Biochemist: The target is the bacterial sulfurtransferase complex subunit TusB: MKVLHIIKKTNDTYAWEAALRQREKKDGQVLVLLLHDAVLASGPVDADGVFACRDDVAARGVKTKAQLVGYEEIVKMLLEADSVVCW

The starting nanobody, numbered sequentially along the chain, is: QVQLVESGGGSVQAGGSLRLSCAASGTTDDIAQIGWFRQAPGKEREGVAALLVLFDSTYYADSVKGRFTVSLDNAKNTVYLQMNSLKPEDTALYYCAATTNYRRDRLDDANYDYWGQGTQVTVSA

Predicted starting complex, target first:
């Protein structure tokens, strides 16, 4: 099962904890996509399966350790997911 | 479960080229990353190249960058490693490997769950 977690708020510790806990269970593929203000996050942005929207990072002028994805990659993530969890 | 079978290995002289194939079968829709690894006699196994299936994006070890190219043929469930400008230092047993989850360390063999038997590449001076 392929699950995509979308996190949109900065410092959303509940969303982060839920997504990372699901990844630890290793029951399928779990990805995290950081959008909007979540790209400002101080969480474990360099963990496996964590990506940040390139345009949202650029628009906010921030430096991040997260892997960047553009629009094409985000569309692929959405199309391949069996479940999308928006936080 | 995933099975991987490598082929295309052999002997060539330095400066030559070889193309390795990795045929995947079983639950191939679950594959997230495919990697090529190599082990020379007396050395630890090292990552050579990787492909992220979802993005069709590639990553290479510095020692092979510009000389090796990994590609995917989805219709045949086959991953290729094109090796150009081969050097004696490239002599090794080459493995194809796969994992069902996206891992940040693309060339770390500990992140790969399924392995082929290996195919020998020998490059003579």
């Amino acid at each position: 099962m392929k699950v995509l977690h979308i996190i949109k708020k900065t410092n959303d510790t509940y969303a982060w904890e839920a997504a990372l806990r699901q990844r630890e269970k290793k029951d399928g593929q779990v990805l995290v996509l950081l959008l909007h203000d979540a790209v400002l996050a101080s969480g474990p942005v360099d963990a496996d399966g964590v990506f940040a929207c390139r345009d949202d990072v650029a628009a906010r002028g921030v430096k991040t350790k997260a892997q960047l994805v553009g629009y094409e990659e985000i569309v692929k993530m959405l199309l391949e997911a069996d479940s999308v969890v928006c936080w | 479960q995933v099975q991987l079978v490598e082929s295309g290995g052999g002997s060539v002289q330095a400066g030559g080229s070889l193309r390795l194939s990795c045929a995947a079968s079983g639950t191939t829709d679950d594959i997230a990353q495919i990697g090529w690894f190599r082990q020379a006699p007396g050395k630890e196994r090292e990552g050579v190249a990787a492909l992220l299936v979802l993005f069709d994006s590639t990553y290479y070890a510095d020692s092979v960058k510009g000389r090796f190219t990994v590609s995917l043929d989805n219709a045949k469930n086959t991953v290729y490693l094109q090796m150009n400008s081969l050097k004696p230092e490239d002599t090794a047993l080459y493995y194809c490997a796969a994992t069902t989850n996206y891992r940040r360390d693309r060339l770390d063999d500990a992140n790969y769950d399924y392995w082929g038997q290996g195919t020998q590449v020998t490059v003579s001076a």

Structural biologist: All structures and binding outcomes here are computational predictions, and none has been measured.

Biochemist: What does Asn101Thr do in the nanobody's CDR3? The asparagine only grazes target Arg23, Gly28, Gln29 and Val30.

Structural biologist: Predicted stability is about the same, so the starting design stays. Thr101 rests against target Asp48, and binder Phe55 and Tyr102 gain contacts, apparently without net benefit.

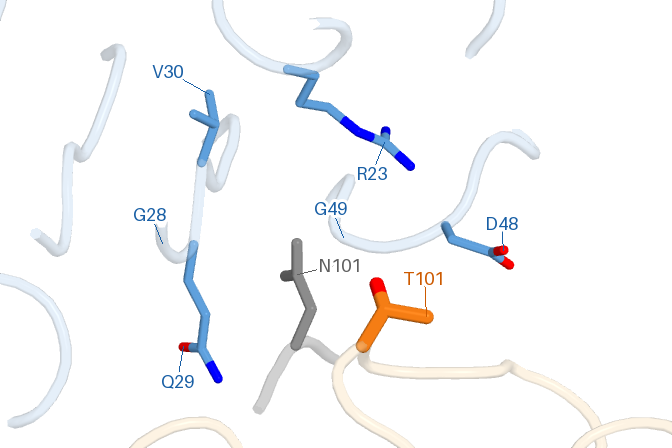
Asn101Thr near target Arg23, Gln29 and Asp48, with the old side chain gray, the new one orange and target residues blue. Throughout, dashed lines are the polar contacts of just the one model drawn; some don't hold up in repeat predictions, and the text doesn't count them.

Biochemist: What about Arg103Asp with Arg104Lys? Arg103 forms a salt bridge with target Asp48, though close to positive Lys26. Arg104 lies against target Asp46 and Gln67 and hydrogen-bonds to Asp48 and Lys65.

Structural biologist: The pair is predicted to destabilize the complex greatly, leaving no reliable binding arrangement. Aspartate may be repelled by target Asp48, but either replacement could be responsible.

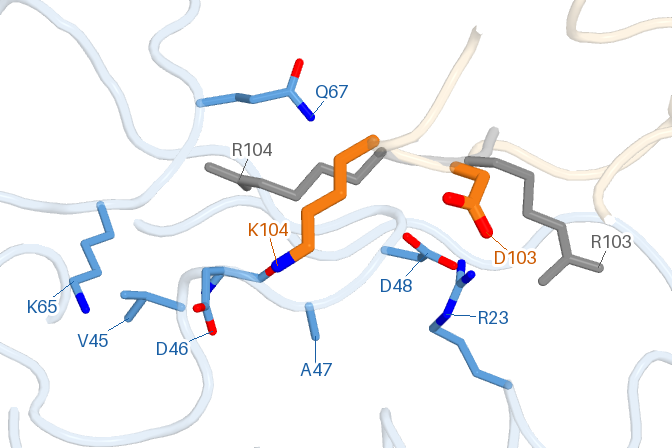
Arg103Asp and Arg104Lys, laid onto the earlier design's pose, near target Asp46, Asp48 and Gln67.

Biochemist: And Asp30Arg in CDR1 with Phe55Met in CDR2? Asp30's backbone hydrogen-bonds to target Gln29, while Phe55 sits against target Phe51, Glu73 and Met77.

Structural biologist: Large destabilization is predicted, and the nanobody cannot be placed with confidence. The charge reversal and the lost ring cannot be judged separately.

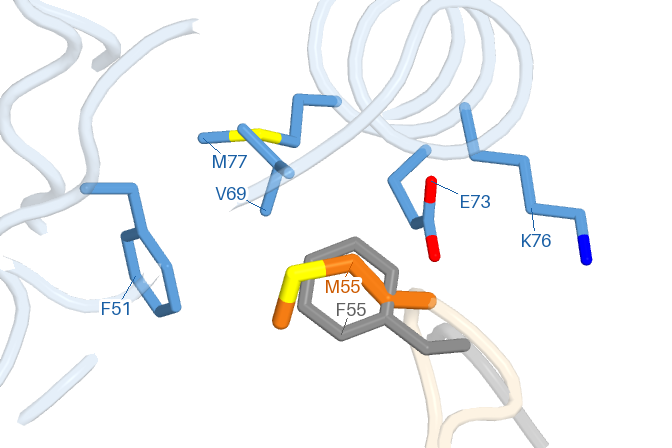
Phe55Met beside target Phe51, Glu73 and Met77.

Biochemist: Suppose Arg104Val comes with Arg106Asp. Arg104 reaches target Asp46, Asp48, Lys65 and Gln67, and Arg106 hydrogen-bonds to that same glutamine.

Structural biologist: This is predicted to destabilize the complex severely, with no dependable docking. Making the loop more negative beside the target's aspartates is a plausible cause, as is losing arginine's reach.

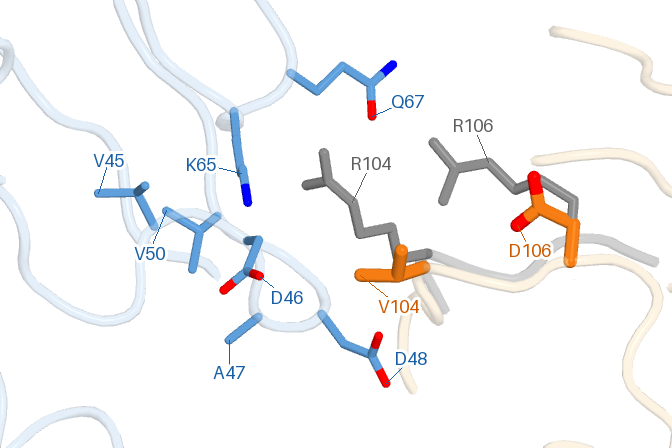
Arg104Val and Arg106Asp near target Asp46, Asp48 and Gln67.

Biochemist: How does Tyr102Arg fare? This CDR3 tyrosine leans on target Leu31.

Structural biologist: It is predicted to destabilize the complex heavily, and the binding geometry becomes uncertain. A long, charged side chain probably suits that nonpolar neighbor poorly.

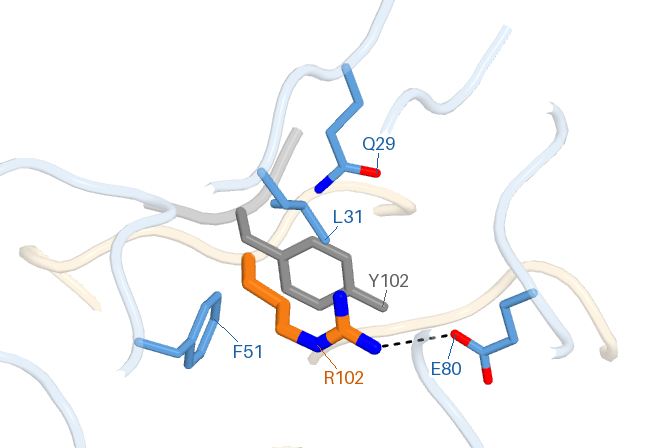
Tyr102Arg near target Leu31 and Phe51.

Biochemist: In CDR2, Leu54 nestles against target Lys76, Met77 and Glu80. What happens with Leu54Glu?

Structural biologist: The predicted complex is far less stable, with no trustworthy placement. Glutamate would put a charge against the methionine and near Glu80, which likely outweighs any attraction to Lys76.

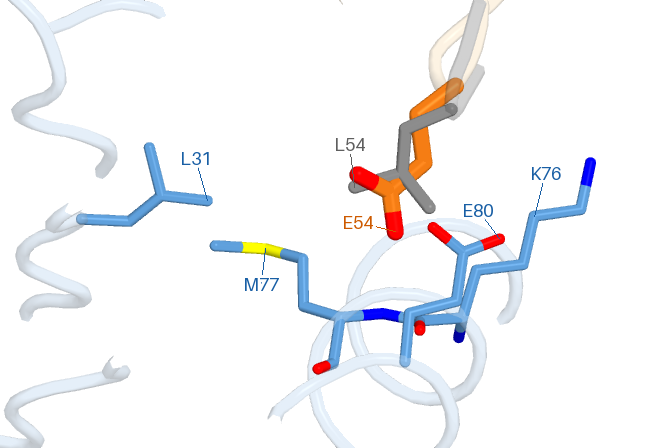
Leu54Glu beside target Lys76, Met77 and Glu80.

Biochemist: Leu52, also in CDR2, has no consistent contact with the target. What does Leu52Phe do?

Structural biologist: It is predicted to stabilize the complex, and this candidate becomes the best design so far. Phe52 only brushes target Gln67, but binder Phe55 now reaches target Val69, so the larger ring may help by positioning the loop.

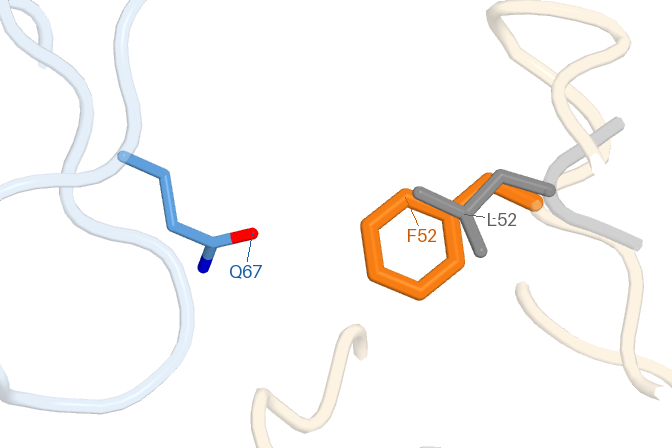
Leu52Phe near target Gln67.

Biochemist: What about Phe55Ile on that design? Phe55 covers target Phe51, Val69, Glu73 and Met77, and its backbone hydrogen-bonds to Lys76.

Structural biologist: Isoleucine is predicted to destabilize the complex, so it is dropped. It loses the Val69 contact and the hydrogen bond, and binder Leu54 slips off target Lys76. Branching next to the backbone may fit poorly here.

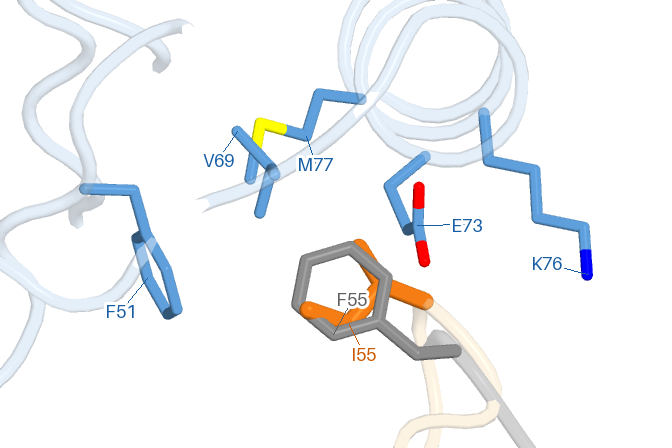
Phe55Ile among target Phe51, Val69, Glu73, Lys76 and Met77.

Biochemist: And Phe55Leu, replacing the same ring with the same contacts?

Structural biologist: Leucine is predicted to stabilize the complex and is carried forward. It touches target Glu73, Lys76 and Met77 and, unlike isoleucine, keeps the backbone hydrogen bond. Binder Phe52 now meets target Leu31, and binder Asn101 bonds to the backbone of target Val30. Although other contacts go, the interface may settle better overall.

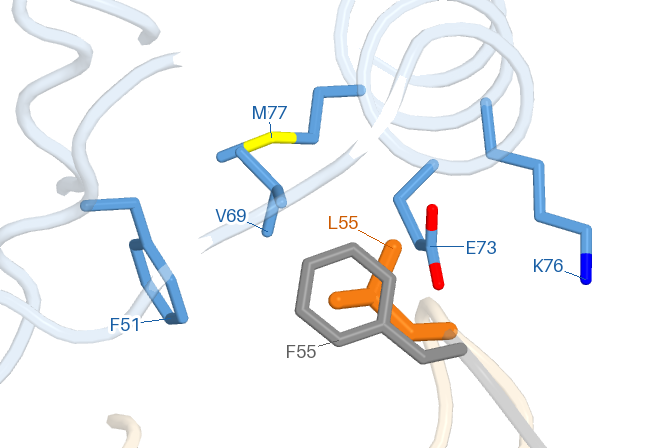
Phe55Leu among target Phe51, Val69, Glu73, Lys76 and Met77.

Biochemist: Take Thr100Ser with Arg104Lys in CDR3. Thr100 skims target Gly28 and Gln29. Arg104 lies along target Asp46, Asp48 and Gln67, with hydrogen bonds to Asp48 and the Lys65 backbone.

Structural biologist: Together they are predicted to destabilize the complex and are set aside. Serine makes the same faint contacts. Lysine hydrogen-bonds to Asp46 and Asp48 but loses the packing and the Lys65 bond. That suggests charge alone is insufficient, though serine may contribute too.

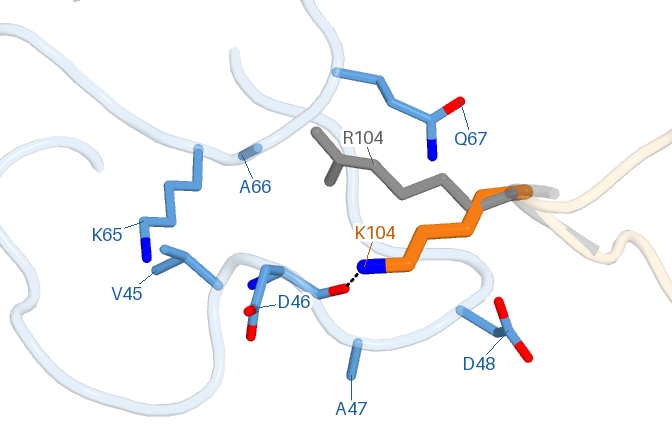
Arg104Lys near target Asp46, Asp48, Lys65 and Gln67.

Biochemist: What about Asp30Thr with Ala32Ile in CDR1? Asp30 now has no lasting target contact, and Ala32 sits against target Gln29.

Structural biologist: A large destabilization is predicted, with no convincing bound arrangement. Isoleucine might crowd Gln29, but its effect cannot be separated from threonine's.

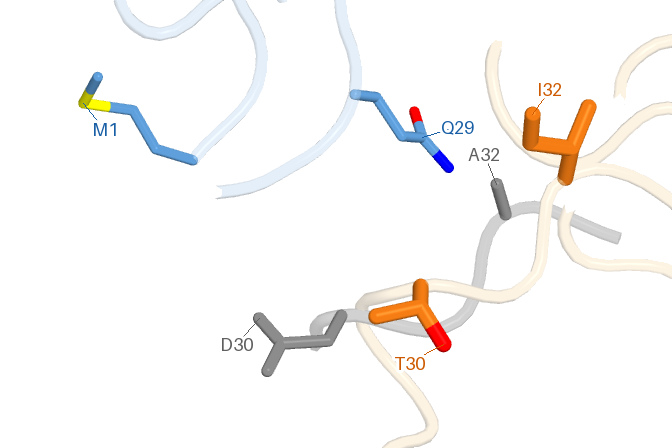
Asp30Thr and Ala32Ile near target Met1 and Gln29.

Biochemist: Asn101 now hydrogen-bonds to target Arg23 and the backbones of Gly28 and Val30, and touches Gln29. What does Asn101Gln change?

Structural biologist: Predicted stability hardly moves, so the best design so far stands. Glutamine keeps those bonds and rests on Arg23 instead of Gln29. The two amides seem to do much the same job.

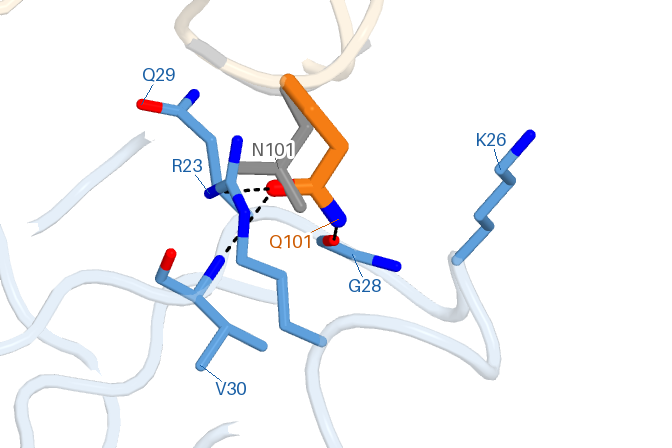
Asn101Gln beside target Arg23, Gly28, Gln29 and Val30.

Biochemist: And Leu54Tyr, where leucine currently touches target Met77 and Glu80?

Structural biologist: It is predicted to destabilize the complex sharply, leaving the docking unresolved. Since glutamate also fares badly, this spot seems to prefer a nonpolar side chain of moderate size.

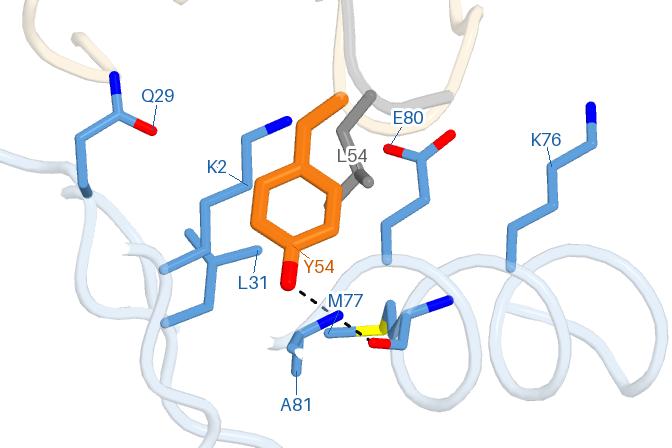
Leu54Tyr near target Lys76, Met77 and Glu80.

Biochemist: Suppose Asn101Gln comes with Tyr102His. Asn101 bonds to target Arg23, Gly28 and Val30. Tyr102 now lies against target Phe51 and Gln67, hydrogen-bonding to Gln67 and, through its backbone, to Arg23.

Structural biologist: The pair is predicted to stabilize the complex, giving a new best design so far. Gln101 preserves the amide's bonds. His102 keeps tyrosine's hydrogen bonds and the Phe51 contact, while also nestling against target Gly49 and bonding to its backbone. Because glutamine alone makes little difference, the compact, polar histidine ring probably supplies the gain.

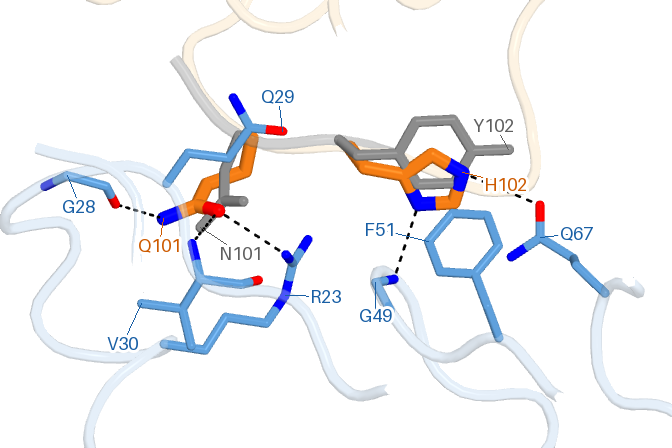
Asn101Gln and Tyr102His near target Arg23, Val30, Gly49, Phe51 and Gln67.

Biochemist: What about Leu55Phe with Arg106Tyr? In this design Leu55 rests only on target Glu73, and Arg106 hydrogen-bonds to target Gln67.

Structural biologist: This candidate is predicted to stabilize the complex, and both replacements are kept. Phe55 spans target Phe51, Val69, Glu73 and Met77 and restores the backbone bond to Lys76, while Tyr106 maintains the Gln67 bond. Binder Leu54 also regains target Lys76. Fuller packing may help, but leucine is favored in the earlier setting, and neither replacement can take sole credit.

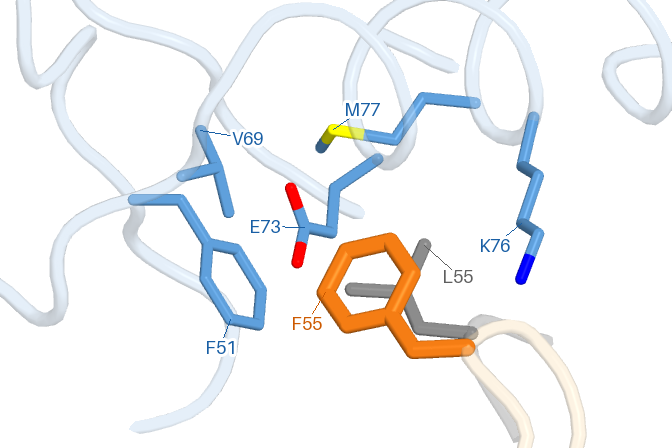
Leu55Phe among target Phe51, Val69, Glu73, Lys76 and Met77.

Biochemist: How does Arg103Phe do? Arg103 touches target Asp48 and forms a salt bridge with it, close to the target's positive Arg23 and Lys26.

Structural biologist: Predicted stability is essentially unchanged, and arginine stays. Phenylalanine still touches Asp48, while binder Phe55 loses its bond to target Lys76. Relief from charge repulsion may offset the missing salt bridge.

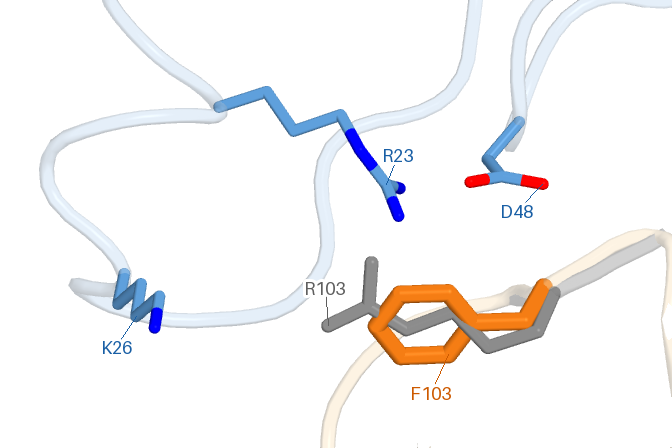
Arg103Phe near target Arg23, Lys26 and Asp48.

Biochemist: And His102Tyr? The histidine sits against target Gly49 and Phe51 and hydrogen-bonds to Arg23, Gly49 and Gln67.

Structural biologist: The reversal is predicted to destabilize the complex greatly, so histidine remains. Tyrosine keeps the Arg23 bond but leaves the other partners for target Leu31, and binder Gln101 loses its bonds to the backbones of target Arg23 and Val30. The larger ring seems to disturb its neighbor too.

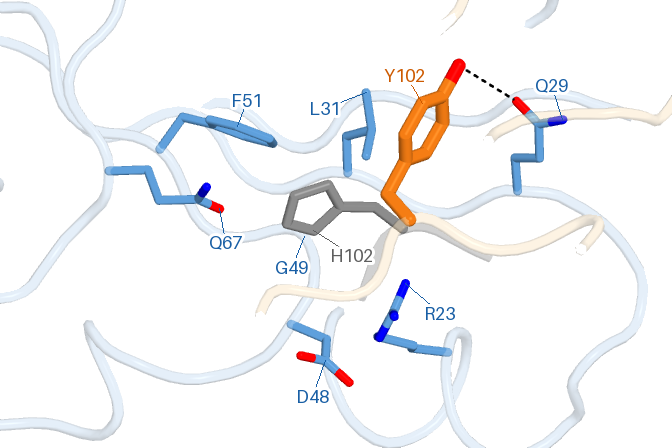
His102Tyr near target Arg23, Leu31, Gly49, Phe51 and Gln67.

Biochemist: What if His102Tyr comes with Arg103Phe? His102 engages target Arg23, Gly49, Phe51 and Gln67, and Arg103 pairs with target Asp48.

Structural biologist: Again a large destabilization is predicted. Tyr102 retains Arg23, Phe51 and Gln67 but not Gly49, Phe103 touches Asp48, and binder Tyr106 loses its Gln67 bond. With Arg103Phe neutral alone, tyrosine is the likely cause. Both reversals lose Gly49, which points to that contact's importance.

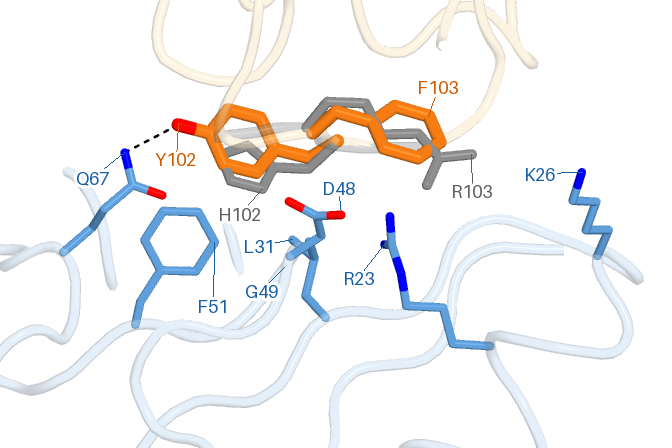
His102Tyr and Arg103Phe near target Arg23, Asp48, Gly49, Phe51 and Gln67.

Biochemist: Which design is best overall?

Structural biologist: The one carrying Leu52Phe, Asn101Gln, Tyr102His and Arg106Tyr, with Phe55 restored. Its interface is confidently modelled, and the complex is predicted to be far more stable than at the start. Its sequence is: QVQLVESGGGSVQAGGSLRLSCAASGTTDDIAQIGWFRQAPGKEREGVAALFVLFDSTYYADSVKGRFTVSLDNAKNTVYLQMNSLKPEDTALYYCAATTQHRRDYLDDANYDYWGQGTQVTVSA

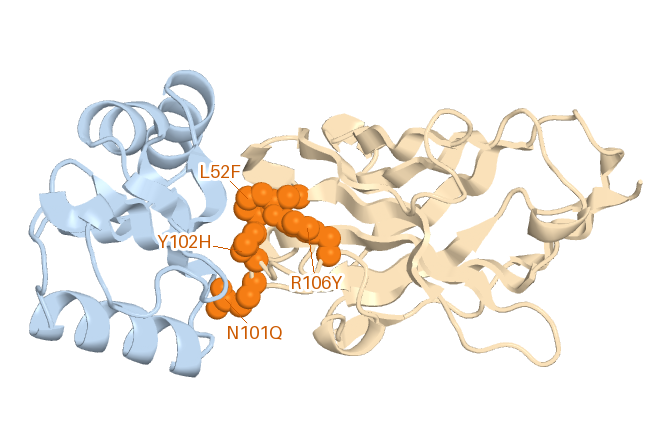
The whole final complex, with the target pale blue, the binder pale orange and side chains that differ from the start as orange spheres.

Biochemist: What does this target want from a binder?

Structural biologist: In CDR2, the predictions favor hydrophobic side chains: Phe52 against target Phe51, Leu54 against target Lys76, Met77 and Glu80, and phenylalanine or leucine at 55, depending on the surrounding residues.

In CDR3 they favor precise hydrogen bonding. An amide at 101 engages target Arg23, Gly28 and Val30, and His102 fits against target Gly49 and Phe51. Arg104 runs along target Asp46, Asp48 and Lys65, while Tyr106 bonds to target Gln67. Position 103 accepts arginine or phenylalanine.

They disfavor glutamate or tyrosine at 54, isoleucine at 55, and arginine or a return to tyrosine at 102. Replacing Arg104, adding acidic residues to CDR3 and altering positions 30 and 32 also look risky, though that evidence comes only from paired replacements.